The starting design is an antibody Fv set against a mostly helical patch on a DUF3717 domain-containing protein from Burkholderiaceae. Structures and effects on binding alike come from computer prediction, and none has been measured. Residues are numbered sequentially along each chain, not by an antibody scheme.

Target: MSTFTIADLEVAINHCLARQPSETNCLPSDASKLGDVYGSMIWAKQDSRSIETLSVDEQAAFIRWRII

Starting design: VH: QVQLVESGGGVVQPGRSLRLSCAASGFSVRYFAVHWVRQAPGKGLEWVAVIIGDGSNKYYADSVKGRFTISRDNSKNTLYLQMNSLRAEDTAVYYCARPSLYGGEFVWAFLIWGQGTMVTVSS VL: DIQMTQSPSTLSASVGDRVTITCRASQSIDEDLAWYQQKPGKAPKLLIYKASNLLSGVPLRFSGSGSGTEFTLTISSLQPDDFATYYCQQDYRGWTFGQGTKVEIK

Folding the sequences together gives this model.
């Protein structure tokens, strides 16, 4: 997928947060990275964004936690 | 299941300070935008402030800029509004509110509201 | 800043009346407009987002229309539960509310 919506991102953040750190599947830095992307989209009023505009680490975090 | 609960309102004299709390449940304030909106008695709604992202992006209405500070405590999942140099014009019910998903679509409008907390600034 | 102007400020109506409330933006906001209902002592309740999308659970007698700078909220047949104050709000750039329209019993 070359683009994602802010809805997709909120789902991914919630998915990451639902996995507790003690469960070893949620990386705290992943939620932080996705939260930063989310904040920039809120401020810029962006409904969607190209995955390619994310940093390598942000792309990896989104792909790990997105729900298709 | 997403809920916002405001607290900390009261009666204060002009020039004094007050701190409001907005306790969140069903989501993390650390990663999502939450807003303060106020309403003076018998008057309309006025947007006040928002905190976005890692907390470094904070935005304020001109009417409160320089006097109010929005912040959050992620360990308590709680948003704060520090109100300094209070004026009679700040008398209002203060709500916290946020946009949210609705039926798989992101609703930019304020879908989720708290019950509000009353601040009275009287001389 | 984008200013939102509602008209009328107060509207007297009877049960069964068709009620129309207008909201005008100082510049184009595309369809990025919401309508809220508020009753005394309560938080605002979102009725309509993106100009015309009715939230689930909101009665079908409510409808919204418009784009650009002029928007309307219509209640096709006013019911006792509809006596309230209505606010429009743009979310195109920033967050700005109209001053409100009070719908009261004639």
């Amino acid at each position: 997928m070359s683009t994602f919506t802010i809805a997709d991102l909120e789902v991914a953040i919630n998915h990451c947060l639902a996995r507790q750190p003690s469960e070893t599947n949620c990386l705290p830095s992943d939620a932080s990275k996705l939260g930063d992307v989310y904040g920039s989209m809120i401020w810029a009023k962006q409904d969607s964004r190209s995955i390619e505009t994310l940093s390598v680490d942000e792309q990896a975090a989104f792909i790990r936690w997105r729900i298709i | 299941q997403v809920q916002l609960v405001e607290s900390g309102g009261g009666v204060v004299q002009p020039g004094r300070s007050l701190r409001l709390s907005c306790a969140a449940s069903g989501f993390s304030v650390r990663y999502f935008a939450v807003h303060w909106v106020r309403q003076a008695p018998g008057k309309g709604l006025e947007w006040v402030a928002v905190i976005i992202g890692d907390g470094s992006n904070k935005y304020y209405a001109d009417s409160v800029k320089g006097r109010f500070t929005i912040s959050r405590d992620n360990s308590k999942n709680t948003l704060y509004l520090q109100m300094n140099s209070l004026r009679a014009e700040d008398t209002a019910v203060y709500y916290c509110a946020r946009p949210s998903l609705y039926g798989g679509e992101f609703v930019w409008a304020f879908l989720i509201w708290g019950q509000g907390t009353m601040v009275t600034v009287s001389s | 800043d984008i200013q939102m102007t509602q008209s009328p400020s107060t509207l007297s109506a009877s049960v069964g009346d068709r009620v129309t409330i207008t909201c005008r933006a100082s510049q184009s906001i595309d369809e990025d407009l919401a309508w809220y209902q508020q009753k005394p002592g309560k938080a605002p309740k979102l009725l309509i987002y993106k100009a015309s999308n009715l939230l689930s659970g909101v009665p079908l007698r409510f409808s919204g229309s418009g784009s650009g700078t002029e928007f309307t909220l219509t209640i096709s047949s006013l019911q006792p539960d509809d006596f309230a104050t209505y606010y429009c709000q743009q979310d195109y750039r920033g967050w700005t509310f109209g001053q409100g329209t009070k719908v009261e019993i004639k």

VH makes most of the contact. Its Tyr31 and Phe32 lie against the target's helices, while Ile52 and Tyr59 meet the target's Trp43. In CDR-H3, Arg98 forms a salt bridge with target Glu10, and Leu101, Phe106 and Trp108 cover a surface that includes target Ile6, Ala7 and Ile42. VL reaches target Lys45 and Trp43.

Proline in place of VL Gly94, compared with the starting design, is predicted to preserve affinity for the target. Glycine has no lasting contact, whereas the proline ring rests on target Trp43. The extra contact brings no clear benefit, so glycine stays.

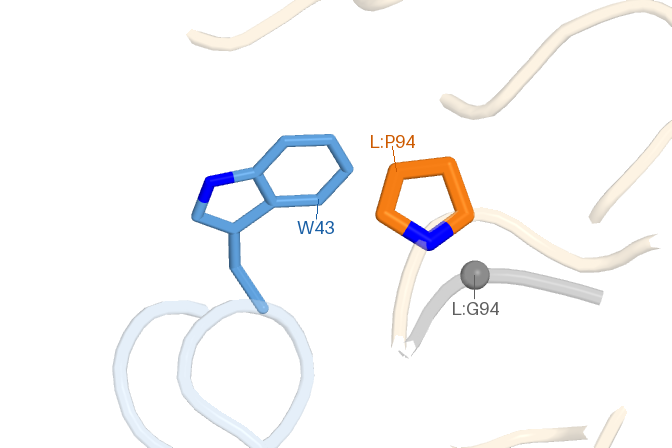
Proline in place of VL Gly94 beside target Trp43, with the old side chain gray, the new one orange and target residues blue. The close-ups each come from a single predicted structure, whose polar contacts are dashed; the text counts only contacts that most of the models share.

Put simply, histidine in place of VH Leu101 makes the modelled binder stick less tightly. Leucine lies against target Ala7 and Glu10, but the histidine variant cannot be placed with confidence. A polar ring may suit this spot less well than a greasy side chain. Leucine remains.

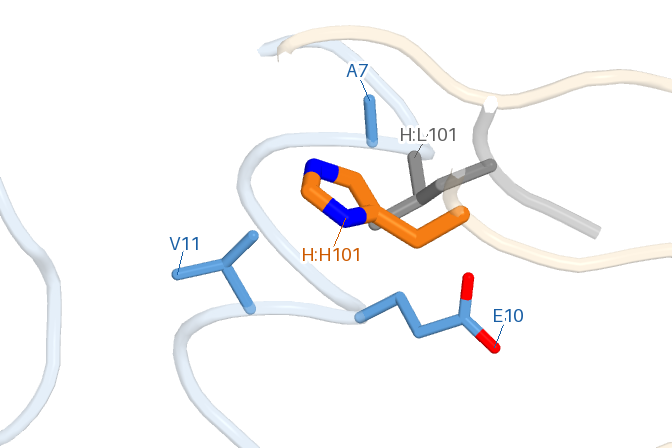
Histidine in place of VH Leu101, with target Ala7, Glu10 and Val11.

Predicted binding with leucine in place of VH Pro99 improves. Proline makes no steady contact from this CDR-H3 position, while leucine reaches target Ile42, a natural hydrophobic partner. Elsewhere, VH Arg30 gains contact with target Ser32 and a salt bridge to Asp36, and VH Trp47 meets target Trp43, so the benefit may partly reflect the whole interface settling differently. This variant becomes the working design.

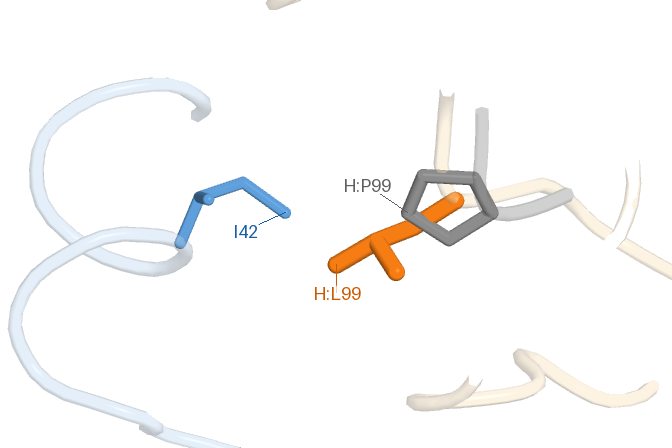
Leucine in place of VH Pro99, with target Ile42.

Computed affinity with leucine in place of VH Ile52 turns out higher. In the working design, this CDR-H2 isoleucine touches only target Gly39. Leucine keeps that contact and adds Ile42 and Trp43, while VL Asp91 settles against target Lys45. Leucine is the same size but branches farther from the backbone, which probably helps it fill the space over the tiny glycine. It is carried forward.

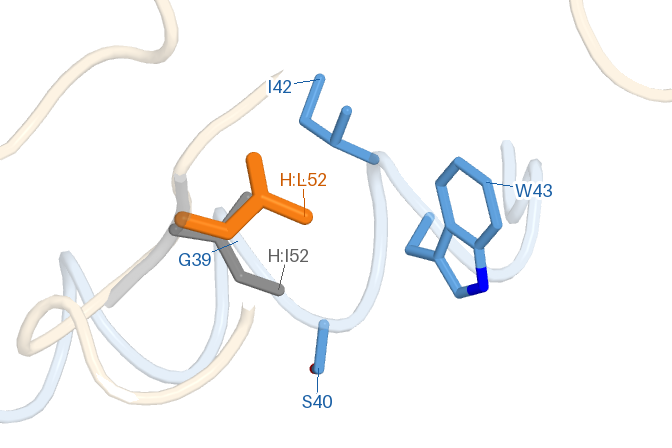
Leucine in place of VH Ile52, with target Gly39, Ser40, Ile42 and Trp43.

Valine in place of VH Trp108, compared with the working design, is predicted to reduce affinity sharply. Tryptophan spans target Ile6, Ile42, Lys45 and Gln46 and hydrogen-bonds to Asp47. With valine, no reliable binding arrangement emerges. Its small side chain can offer neither a broad ring surface nor a hydrogen bond, which likely explains the loss. Tryptophan stays.

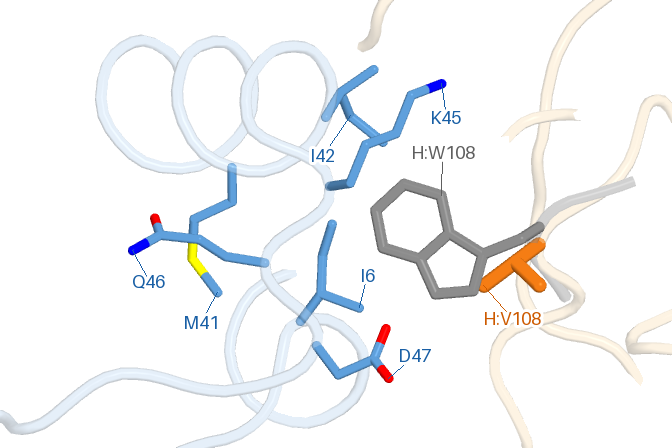
Valine in place of VH Trp108, with target Ile6, Met41, Ile42, Lys45, Gln46 and Asp47.

Tryptophan in place of VH Tyr59 makes the binder stick far less tightly in the prediction. Both rings lie on target Trp43, but VH Arg30 loses its hold on target Ser32 and Asp36, and VH Phe32 leaves Asn14. The larger ring may nudge the binder out of position, and the variant is dropped.

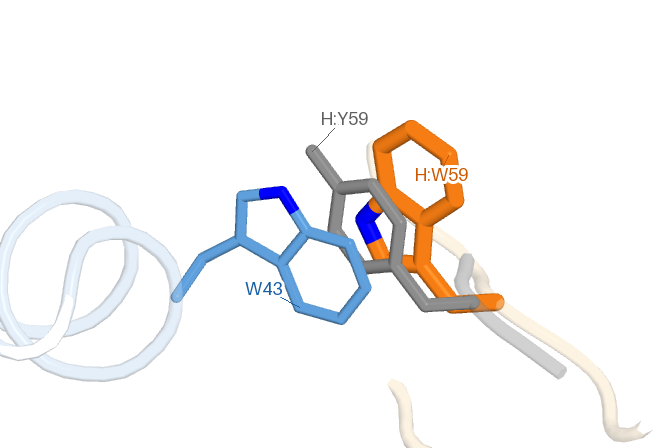
Tryptophan in place of VH Tyr59, with target Trp43.

Modelled binding with methionine in place of VH Tyr59 worsens. Methionine also touches target Trp43, so the contacts alone do not explain the decline. Since a bigger ring and a flexible chain both fall short, tyrosine's particular shape or its hydroxyl may matter, and it is retained.

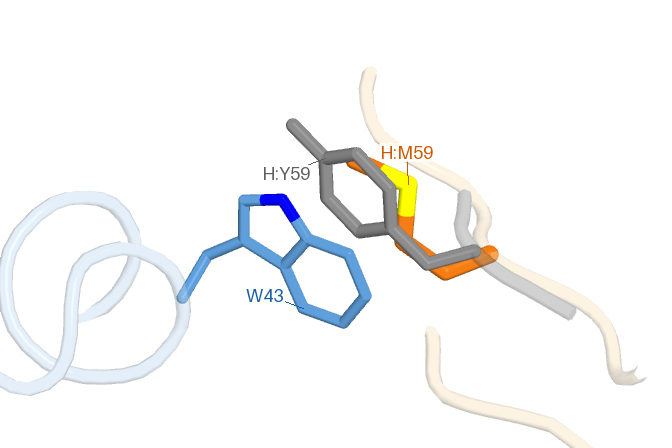
Methionine in place of VH Tyr59, with target Trp43.

Predicted affinity with methionine in place of VH Phe106 is essentially unchanged. Phenylalanine covers target Ile6, Ala7, Tyr38 and Ile42. Methionine keeps just Ile6 and Tyr38, and VL Asp91 no longer rests against Lys45. Partial hydrophobic cover seems enough here, though with nothing gained, phenylalanine stays.

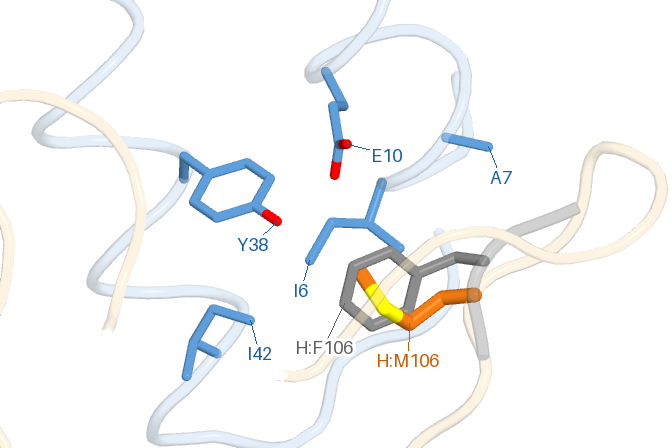
Methionine in place of VH Phe106, with target Ile6, Ala7, Glu10, Tyr38 and Ile42.

Arginine in place of VH Gly55 is predicted to enhance affinity over the working design. Glycine has no stable contact, but arginine lies against target Asp36, forming a salt bridge and a backbone hydrogen bond. VH Asp54 now touches and hydrogen-bonds to target Ser32, and VH Tyr31 trades Ile13 for Gly35. Meanwhile VH Arg30 gives up Ser32 and Asp36.

The salt bridge has thus changed hands. Arg55 may be the better partner because it also offsets the charge of neighbouring Asp54, which sat close to the equally negative target Asp36 in the starting design. Arginine joins the working design.

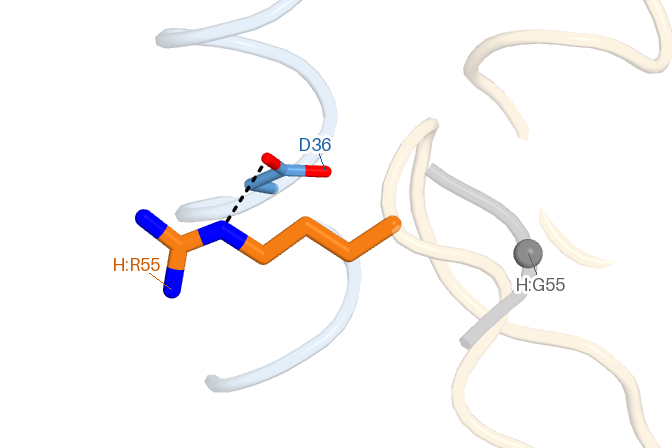
Arginine in place of VH Gly55, with target Asp36 and the old binder laid onto the new pose.

Proline in place of VL Gly94, now in this updated background, leaves the modelled binder sticking about as before. Glycine only grazes target Lys45. Proline again meets Trp43, but VH Leu99 loses Ile42, so one contact may offset the other. Glycine is kept.

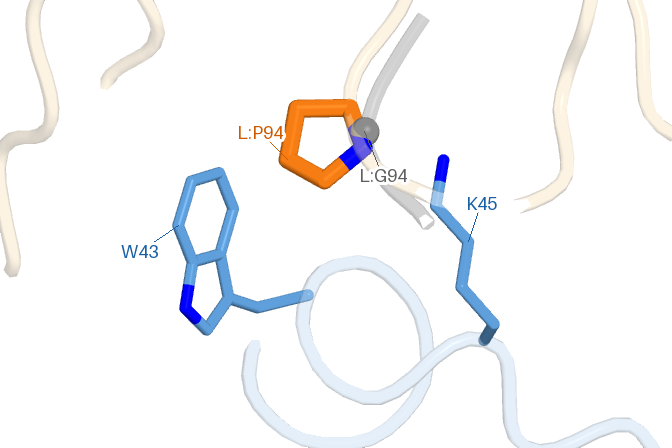
Proline in place of VL Gly94, with target Trp43 and Lys45.

Computed binding with glutamate in place of VL Asp91 holds. Both acids make a backbone hydrogen bond with target Lys45, and the longer reach appears to add nothing. Aspartate remains.

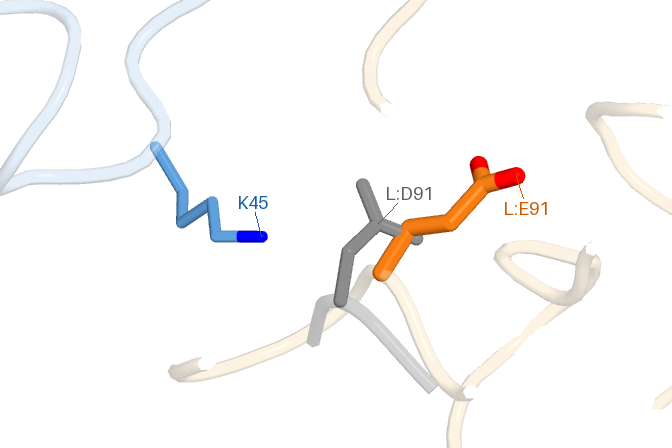
Glutamate in place of VL Asp91, with target Lys45.

Expected affinity with lysine in place of VH Asn57 comes out about the same. Neither side chain engages the target steadily. A positive charge in CDR-H2 apparently does little without a partner, and asparagine stays.

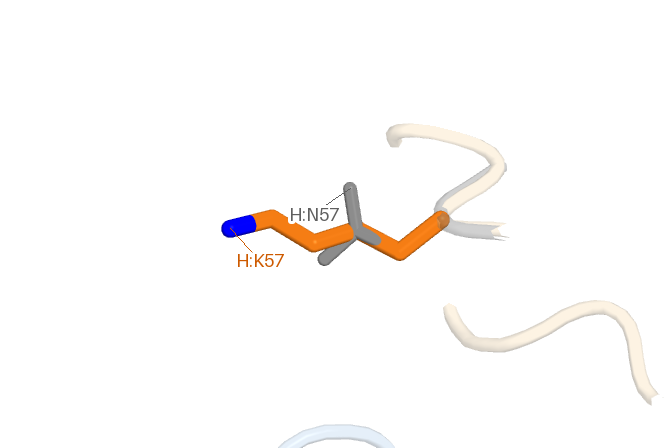
Lysine in place of VH Asn57, with no target residue close enough to draw.

Glycine in place of VH Ala33 is predicted to preserve the working design's affinity. Alanine merely brushes target Tyr38, and glycine makes no lasting contact. VH Ser100 also loses a hydrogen bond to target Glu10, without evident cost. Alanine is retained.

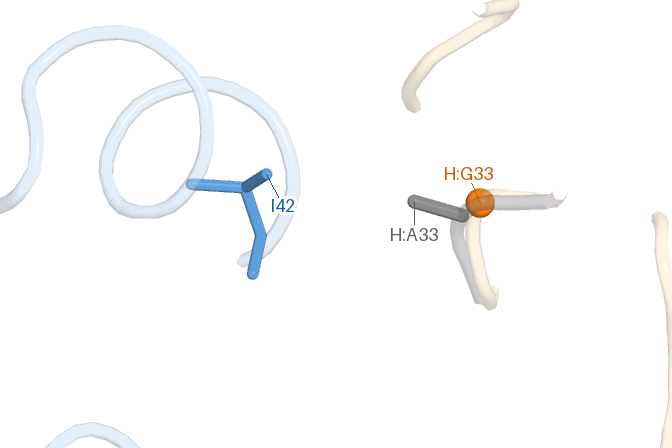
Glycine in place of VH Ala33, with target Ile42.

Put simply, tryptophan in place of VL Asp91 leaves the binder's predicted grip much as it was. The ring leans on target Lys45 instead of hydrogen-bonding to it, while VH Phe32 loses Asn14 and VH Leu99 loses Ile42. With glutamate and tryptophan both tolerated, this position seems undemanding. Aspartate stays.

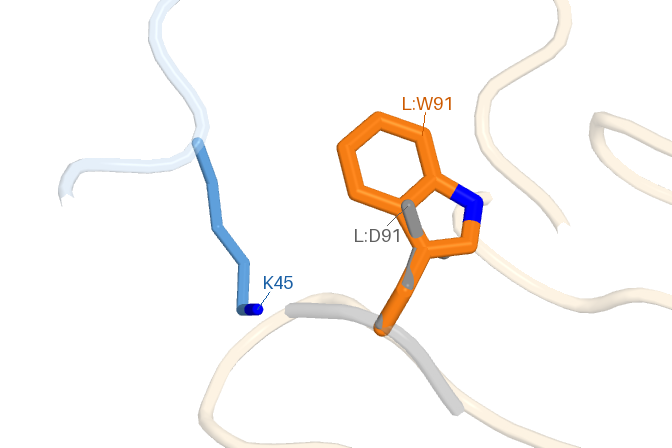
Tryptophan in place of VL Asp91, with target Lys45.

Modelled binding with lysine in place of VH Ser100 holds steady. Serine hydrogen-bonds to target Glu10, whereas lysine hardly reaches it despite the opposite charge. VH Leu101 gains a backbone hydrogen bond to Glu10, perhaps compensating. Serine remains.

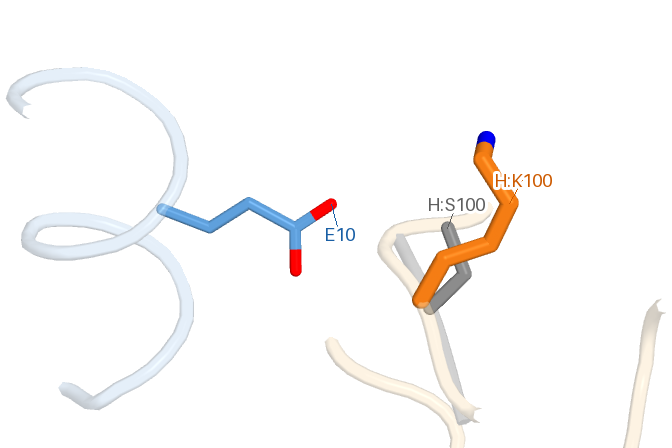
Lysine in place of VH Ser100, with target Glu10.

Computed affinity with leucine in place of VH Phe106 turns out roughly unchanged. Of phenylalanine's partners, leucine keeps only target Ile6. VH Leu99 also loses Ile42, and VH Ser100 its bond to Glu10. The contacts do not explain why this costs so little, although methionine was tolerated too. Phenylalanine is kept.

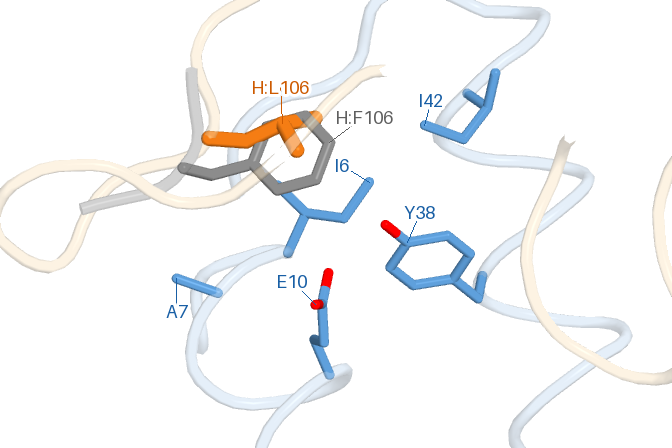
Leucine in place of VH Phe106, with target Ile6, Ala7, Glu10, Tyr38 and Ile42.

Serine in place of VL Asn53 is predicted to leave affinity about level with the working design. Neither residue makes steady contact from this CDR-L2 position, and VH Phe32 slips off target Asn14 with no apparent penalty. Asparagine stays.

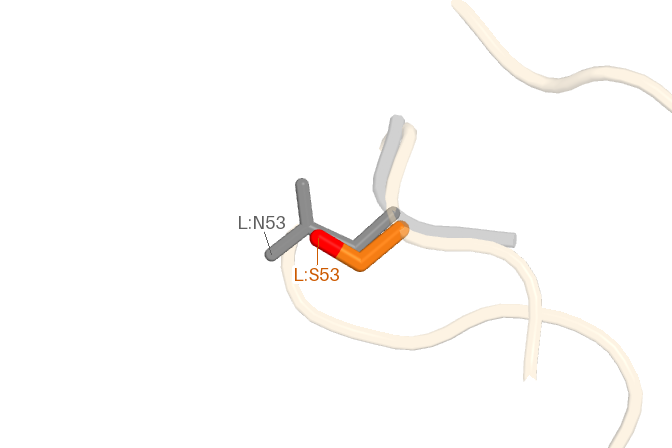
Serine in place of VL Asn53, with no target residue close enough to draw.

The best design carries three replacements, all in VH: leucine in place of Pro99, leucine in place of Ile52 and arginine in place of Gly55. It is predicted to bind far better than the starting design, with a confidently modelled interface.

Final design: VH: QVQLVESGGGVVQPGRSLRLSCAASGFSVRYFAVHWVRQAPGKGLEWVAVILGDRSNKYYADSVKGRFTISRDNSKNTLYLQMNSLRAEDTAVYYCARLSLYGGEFVWAFLIWGQGTMVTVSS VL: DIQMTQSPSTLSASVGDRVTITCRASQSIDEDLAWYQQKPGKAPKLLIYKASNLLSGVPLRFSGSGSGTEFTLTISSLQPDDFATYYCQQDYRGWTFGQGTKVEIK

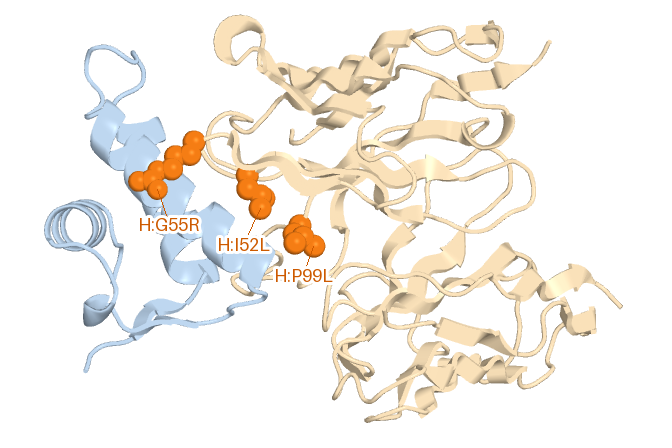
The final complex, with the target pale blue, the binder pale orange and the side chains that differ from the start as orange spheres.

The predictions favor a binder that covers the target's hydrophobic patch around Gly39, Ile42 and Trp43 with well-fitted side chains: leucines at VH 52 and 99, tyrosine at VH 59 against Trp43, and tryptophan at VH 108 stretching from Ile6 to Asp47. They also favor leucine at VH 101 over target Ala7, and arginine at VH 55 to pair with target Asp36. The VH Arg98 salt bridge to Glu10 and the aromatic contacts of VH Tyr31 and Phe32 appear in both the starting and final designs, but those positions were never varied.

VH 106 accepts the other hydrophobic side chains tried, and the replacements in VL make little predicted difference, as do lysines that find no firm partner. The changes to avoid are shrinking VH Trp108 to valine, putting histidine at VH 101, and exchanging VH Tyr59 for tryptophan or methionine.